The target is the chemotaxis protein CheW from Alphaproteobacteria: MAASESAREVVTLEMQGEVFAIDAHWVREILDMVPVTEVPNARPFVSGLINVRGKVVPLADLRLRFGMPQSPPTVDTRVIVIDAMVDGEPTAVGILADRVYEVTEIAPAAIEETPRIGLRWRPEYISGIGKLGGDFIIILDMEQVLAVGSAAAQ

The starting minibinder is: SWREKMKKAVEKYKKDYEKYLKVIEKNPALKKIYDAIKEEFEENYSEDNKDYFYLAIYPLVKYPELFIGSDPKNVARSLLFFASLAIN

Predicted starting complex, target first:
Amino acid sequence: MAASESAREVVTLEMQGEVFAIDAHWVREILDMVPVTEVPNARPFVSGLINVRGKVVPLADLRLRFGMPQSPPTVDTRVIVIDAMVDGEPTAVGILADRVYEVTEIAPAAIEETPRIGLRWRPEYISGIGKLGGDFIIILDMEQVLAVGSAAAQ
Amino acid sequence: SWREKMKKAVEKYKKDYEKYLKVIEKNPALKKIYDAIKEEFEENYSEDNKDYFYLAIYPLVKYPELFIGSDPKNVARSLLFFASLAIN
């Protein structure tokens, strides 16, 4: 059920030693870690707000969505800025990553549907499992991960 | 649990809402952003998500310097999206 005729271009990233991928068409830019304005009483593991060249952007820590332990930022920590489609409008959000790798392509034949049994991660957040260089890569469903639902207009 | 903490925080923001309005009304730049948040919420969110609205107002009042010079509609969209992420 993946895109039938073309390779899927993805940005690969690491969270807690596991390799994930975000479809590259989501990605606006990749930044070094920046200061975070934490909002008190948010979910304990929701990061807060960041400033990206004068624009205020939410920072999401996907480790919270996947029930992963959090660790402090390192020199390798990156923020992947993506465009989420909120009510038909691109809305920037930063995705916290322990490490970001290169943009690469995953052939459609190398993408399998999310297995129903044996998967550590919630299948609703995963659009597929890719195989790259003999390794398995978890391809994220960013619309589901970010819970980007249109309000009453949908 | 974090869900209980978030629920308590939103209840406090609801109780403090009138105080927040007084702060916002004194600052024209914040008022523009507040109006944009209200408009964005009314256009694109259901009343079942009213907690997002109250949570979105809190950073506007507590960290106003973060929003200086920013486009009010973009800020409104970002703050409501932030609120949805924080609550869900």

All structures and effects on binding described here are inferred by computation, and none is measured.

The binder's Trp2 rests against target Arg43 and Pro44, and its Phe82 nestles among target Val39, Val46, Gly48, Leu49 and Pro58. What do p.Trp2Arg and p.Phe82Leu do together?

The pair is predicted to impair binding, so the starting design stays. Arg2 loses Pro44 and brings a positive charge close to Arg43, while Leu82 no longer reaches Val39 or Gly48. Charge repulsion, poorer hydrophobic filling or both could be responsible.

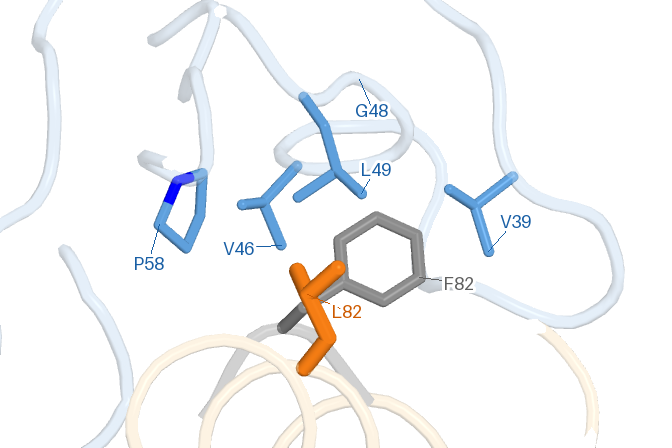
The p.Phe82Leu site, with the old side chain gray, the new one orange, and target Val39, Val46, Gly48, Leu49 and Pro58 blue. Here and below, any dashes link polar atoms that lie close in one sampled model; the description keeps to bonds found in a majority of the models.

Ser78, in binder helix 4, hydrogen-bonds to the backbone of target Val56. How does p.Ser78Lys fare?

This variant is far less likely to bind, by the model, and is dropped. It cannot be placed reliably on the target, so its contacts are unknown. A long, charged lysine may not fit where serine sits close to the target backbone.

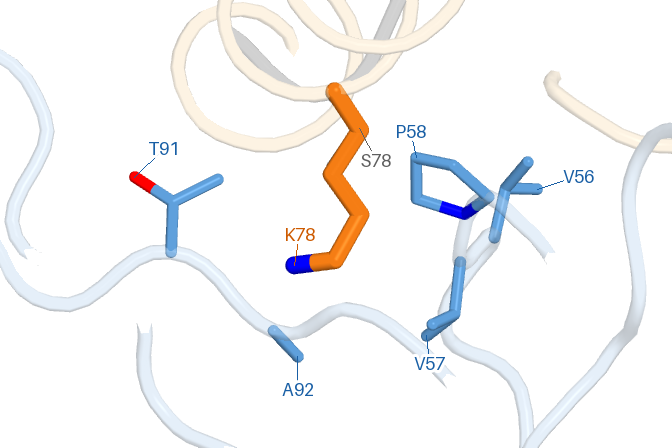
The p.Ser78Lys variant laid onto the earlier pose, near target Val56, Val57 and Pro58.

In the same helix, Phe81 lies against target Ala84, Val86, Thr91, Val93 and Val148. What follows from p.Phe81Met?

The substitution is predicted to diminish binding greatly and is discarded. No dependable bound arrangement emerges, but this largely nonpolar patch plausibly suits a broad, rigid ring better than a flexible chain.

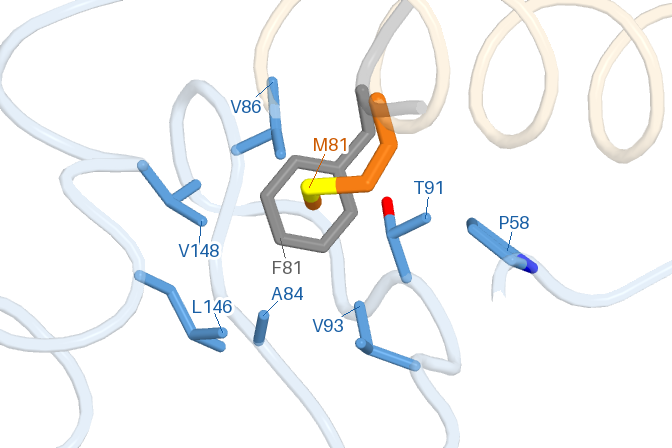
The p.Phe81Met site among target Ala84, Val86, Thr91, Val93 and Val148.

Ser70, in a binder loop, hydrogen-bonds to the backbone of target Gly54. What is the effect of p.Ser70Ala?

It is predicted to improve binding, giving a new best design so far. Ala70 only grazes Gly54, but binder Val75 now meets target Val56 and binder Met6 meets target Asn41. Closer packing may outweigh both the lost hydrogen bond and a new approach of binder Arg3 to the like-charged target Arg43.

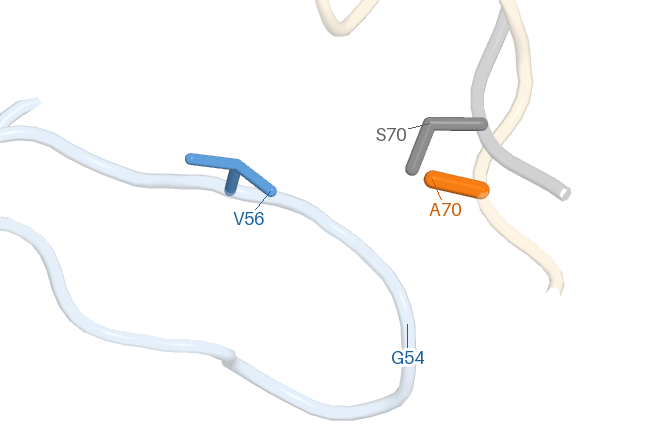
The p.Ser70Ala site beside target Gly54 and Val56.

In this design, Tyr13 of binder helix 1 lightly brushes target Pro40 and Asn41. What does p.Tyr13Asp do?

The change is predicted to be deleterious, and Tyr13 stays. Asp13 just reaches target Arg43, binder Met6 shifts from target Asn41 to Arg43, and binder Val75 leaves target Val56. Replacing a large ring with a short acid may alter how the whole binder sits.

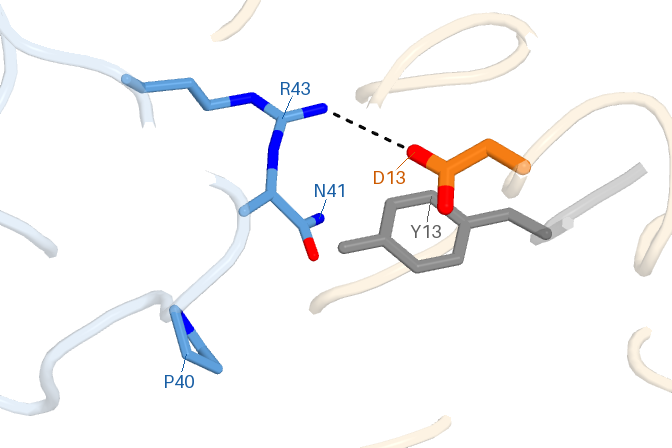
The p.Tyr13Asp site with target Pro40, Asn41 and Arg43.

Arg77, in binder helix 4, leans on target Glu89. How does p.Arg77Lys compare?

It is predicted to be neutral and is not adopted. Lys77 forms a salt bridge with Glu89, while binder Phe81 loses target Val148. The gain and loss may offset each other.

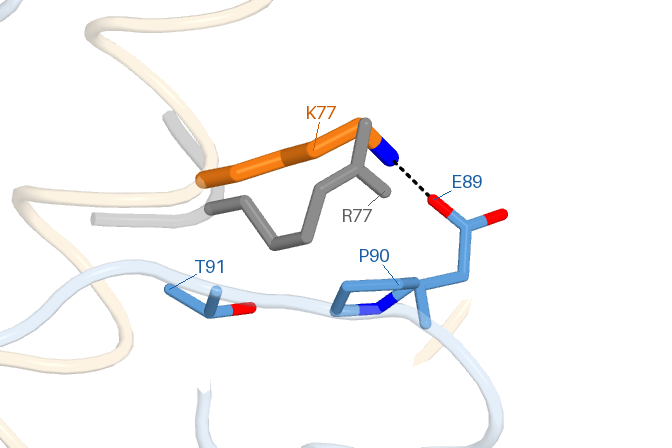
The p.Arg77Lys site facing target Glu89, Pro90 and Thr91.

Binder Trp2 now contacts target Arg43, and Tyr58 in binder helix 3 covers target Val39 and Pro40. What happens with p.Trp2Tyr and p.Tyr58Trp?

By the model, this variant is less likely to bind, so neither substitution is kept. Tyr2 touches Arg43 and Pro44, and Trp58 retains Val39 and Pro40. These contacts do not explain the decline.

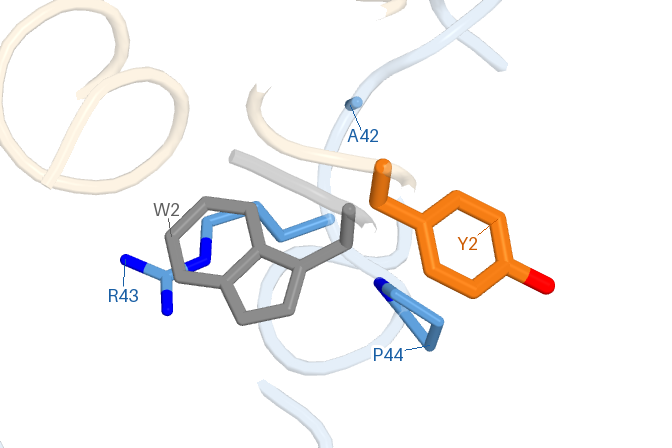
The p.Trp2Tyr site near target Ala42, Arg43 and Pro44.

Pro59, also in binder helix 3, touches target Leu49. What comes of p.Pro59Ile?

The substitution is predicted to boost binding and joins Ala70 in the best design so far. Ile59 spans target Val39 and Leu49, suggesting that its branched side chain fills this hydrophobic surface better. Removing proline may also regularize the helix. Elsewhere, binder Leu66 reaches target Ile50, the binder's Ile68 backbone hydrogen-bonds to target Asn51, and binder Arg77 forms a salt bridge with target Glu89.

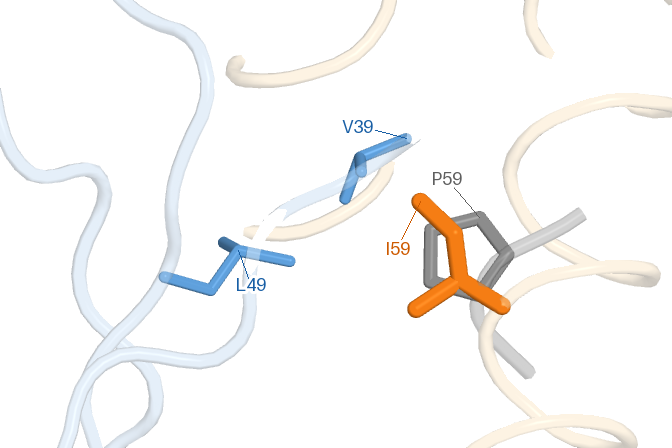
The p.Pro59Ile site against target Val39 and Leu49.

Leu55 in binder helix 3 skims target Val39, and Val75 in helix 4 presses on target Val56. How do p.Leu55Asp and p.Val75Ala fare?

Together they are predicted to impair binding and are set aside. Asp55 has no lasting target contact, Ala75 scarcely reaches Val56, and binder Leu79 loses target Leu49. Reduced hydrophobic packing is a likely cause, though neither substitution can be singled out.

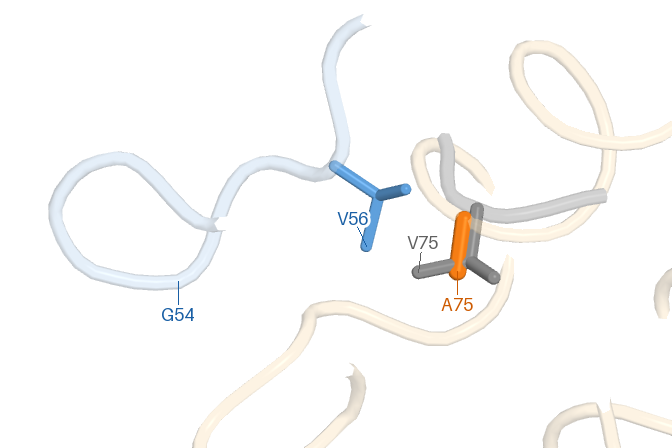
The p.Val75Ala site beside target Gly54 and Val56.

Binder Ala70 grazes target Gly54, while binder Phe82 contacts target Val39, Val46, Ser47, Gly48, Leu49 and Pro58. What results from p.Ala70Asn with p.Phe82Leu?

The combination is predicted to be strongly deleterious and is dropped. Asn70 only brushes target Gly54, Lys55 and Val56, and Leu82 keeps just Val46, Leu49 and Pro58. Binder Ile59 and Leu66 also lose Leu49. Both variants carrying Leu82 decline, which suggests an underfilled site, but neither tests it alone.

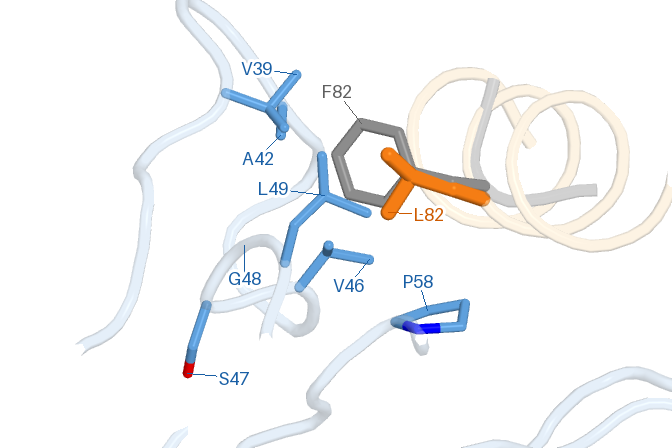
The p.Phe82Leu site among target Val39, Val46, Ser47, Gly48, Leu49 and Pro58.

Binder Phe81 now sits on target Pro58, Thr91, Val93 and Val148. What does p.Phe81Trp do?

Predicted binding is about the same, so Phe81 stays. Trp81 gains target Ala84 and Val86 but gives up Val148, and binder Arg77 loses its salt bridge. Set beside the methionine result, this suggests that an aromatic ring matters more than its exact size.

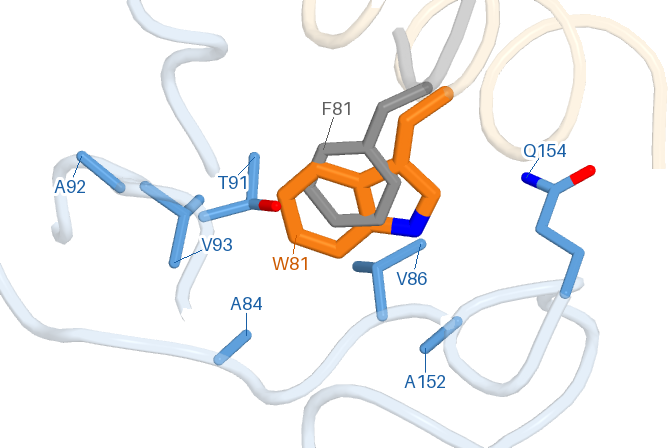
The p.Phe81Trp site with target Ala84, Val86, Thr91 and Val93.

Binder Leu55 makes only glancing contact with target Val39. What is the effect of p.Leu55Ile?

It is predicted to be neutral and is not carried forward. Ile55 has no persistent target contact, so exchanging similar hydrophobic side chains at this edge probably matters little.

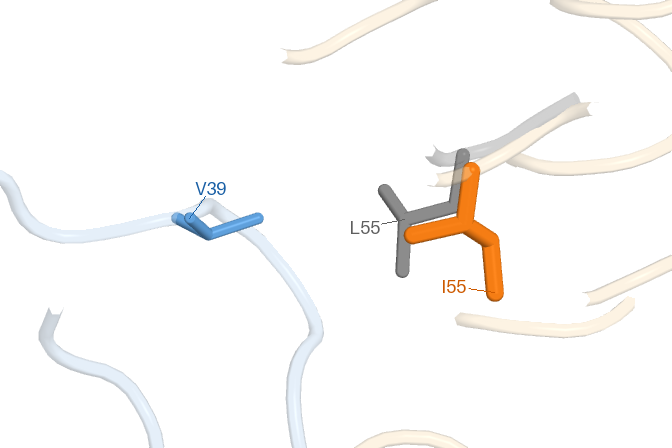
The p.Leu55Ile site near target Val39.

Leu66, in a binder loop, touches target Thr37, Leu49, Ile50, Asn51 and Val56, and its backbone hydrogen-bonds to Asn51. How does p.Leu66Phe fare?

The model makes this variant far less likely to bind, and it is discarded. Phe66 keeps the same partners, but binder Ile68 loses its bond to Asn51, binder Leu79 leaves Leu49, and binder Arg77 loses its salt bridge. The bulkier ring may push neighboring contacts apart.

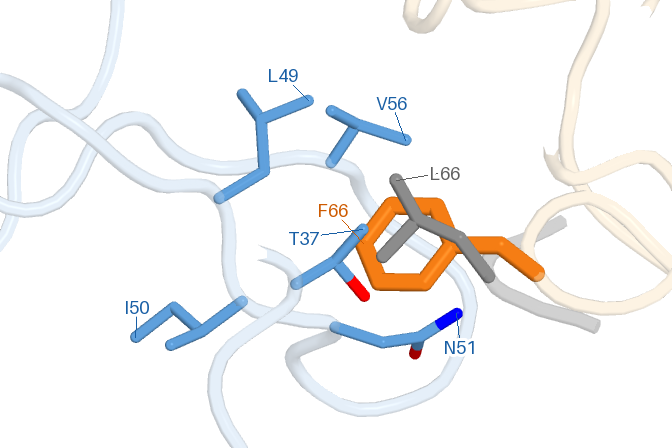
The p.Leu66Phe site among target Thr37, Leu49, Ile50, Asn51 and Val56.

Starting again from binder Leu66, with those same target contacts, what follows from p.Leu66Gly?

It is predicted to impair binding severely, so Leu66 stays. Gly66 retains the backbone bond to target Asn51 but none of the packing, and binder Ile68 and Leu79 again lose their contacts. With both larger and smaller residues disfavored, the site seems to need something of leucine's size and shape.

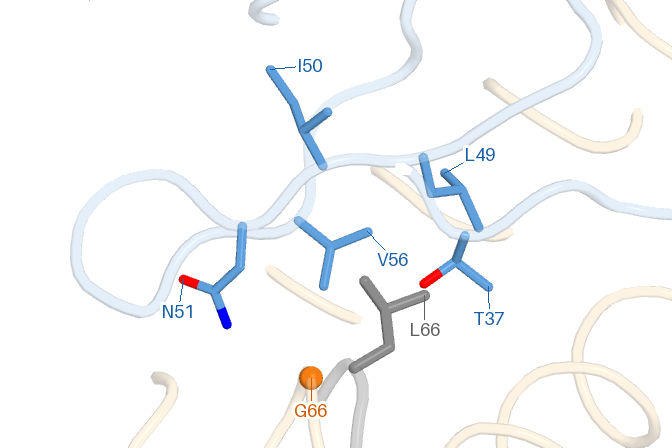
The p.Leu66Gly site with target Thr37, Leu49, Ile50, Asn51 and Val56.

Asp48, in a binder loop, has no stable target contact, and Asn74 in helix 4 just reaches target Lys55. What do p.Asp48Glu and p.Asn74Gln do together?

The pair is predicted to be beneficial, and both enter the best design so far. Gln74 lies against Lys55 and hydrogen-bonds to the backbone of target Val56, although binder Arg77 loses its salt bridge. Glu48 still makes no lasting contact. Glutamine's longer reach is a plausible explanation, but the substitutions are not tested separately.

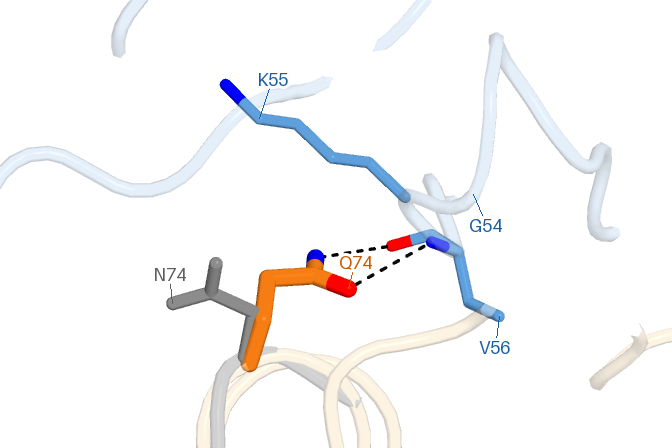
The p.Asn74Gln site beside target Gly54, Lys55 and Val56.

Ile68, in a binder loop, hydrogen-bonds through its backbone to target Asn51. How does p.Ile68Met compare?

This variant is about as likely to bind, by the model, and Ile68 is retained. Met68 makes the same bond, which presumably depends little on the side chain.

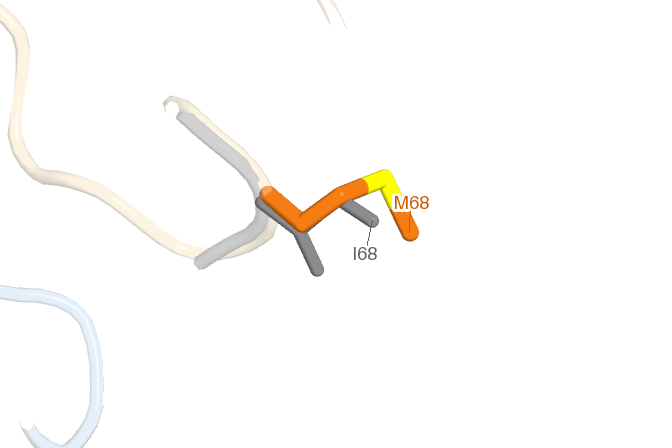
The p.Ile68Met site, with no target residue near enough to be drawn.

The best design overall carries p.Asp48Glu, p.Pro59Ile, p.Ser70Ala and p.Asn74Gln. By the model, it is far more likely to bind than the starting design, and its interface is predicted with confidence.

Its sequence is: SWREKMKKAVEKYKKDYEKYLKVIEKNPALKKIYDAIKEEFEENYSEENKDYFYLAIYILVKYPELFIGADPKQVARSLLFFASLAIN

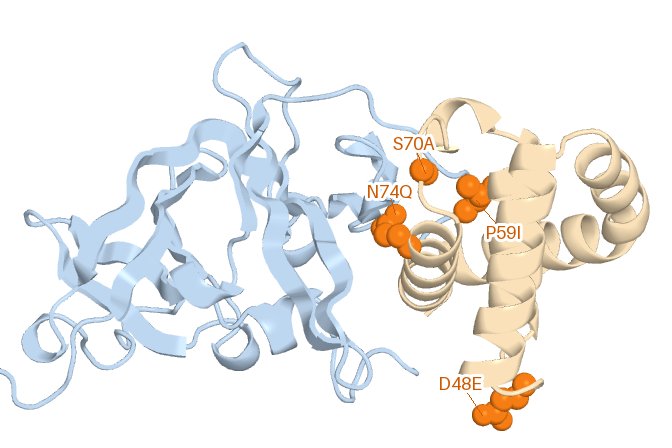
The final complex, with the target pale blue, the binder pale orange and the side chains that differ from the start as orange spheres.

The predictions favor a binder that covers CheW's hydrophobic surface with closely fitting side chains. That means an aromatic ring at binder position 81 over target Val86, Thr91 and Val93, and probably phenylalanine at 82 among target Val39, Val46, Leu49 and Pro58. Isoleucine suits binder position 59 against target Val39 and Leu49, and leucine suits 66 against target Leu49, Ile50 and Val56.

Around this core, they favor a small alanine at binder position 70 and hydrogen bonds to the target's Val56 backbone from Ser78 and Gln74, the latter tested only alongside Glu48. The binder backbone at 66 and 68 adds bonds to target Asn51.

They disfavor lysine at binder position 78, methionine at 81, aspartate at 13, and phenylalanine or glycine at 66. Less certainly, since the evidence comes from paired substitutions, they argue against shrinking binder Val75 or Phe82, placing an acid at 55, or replacing Trp2 with a positive residue beside target Arg43.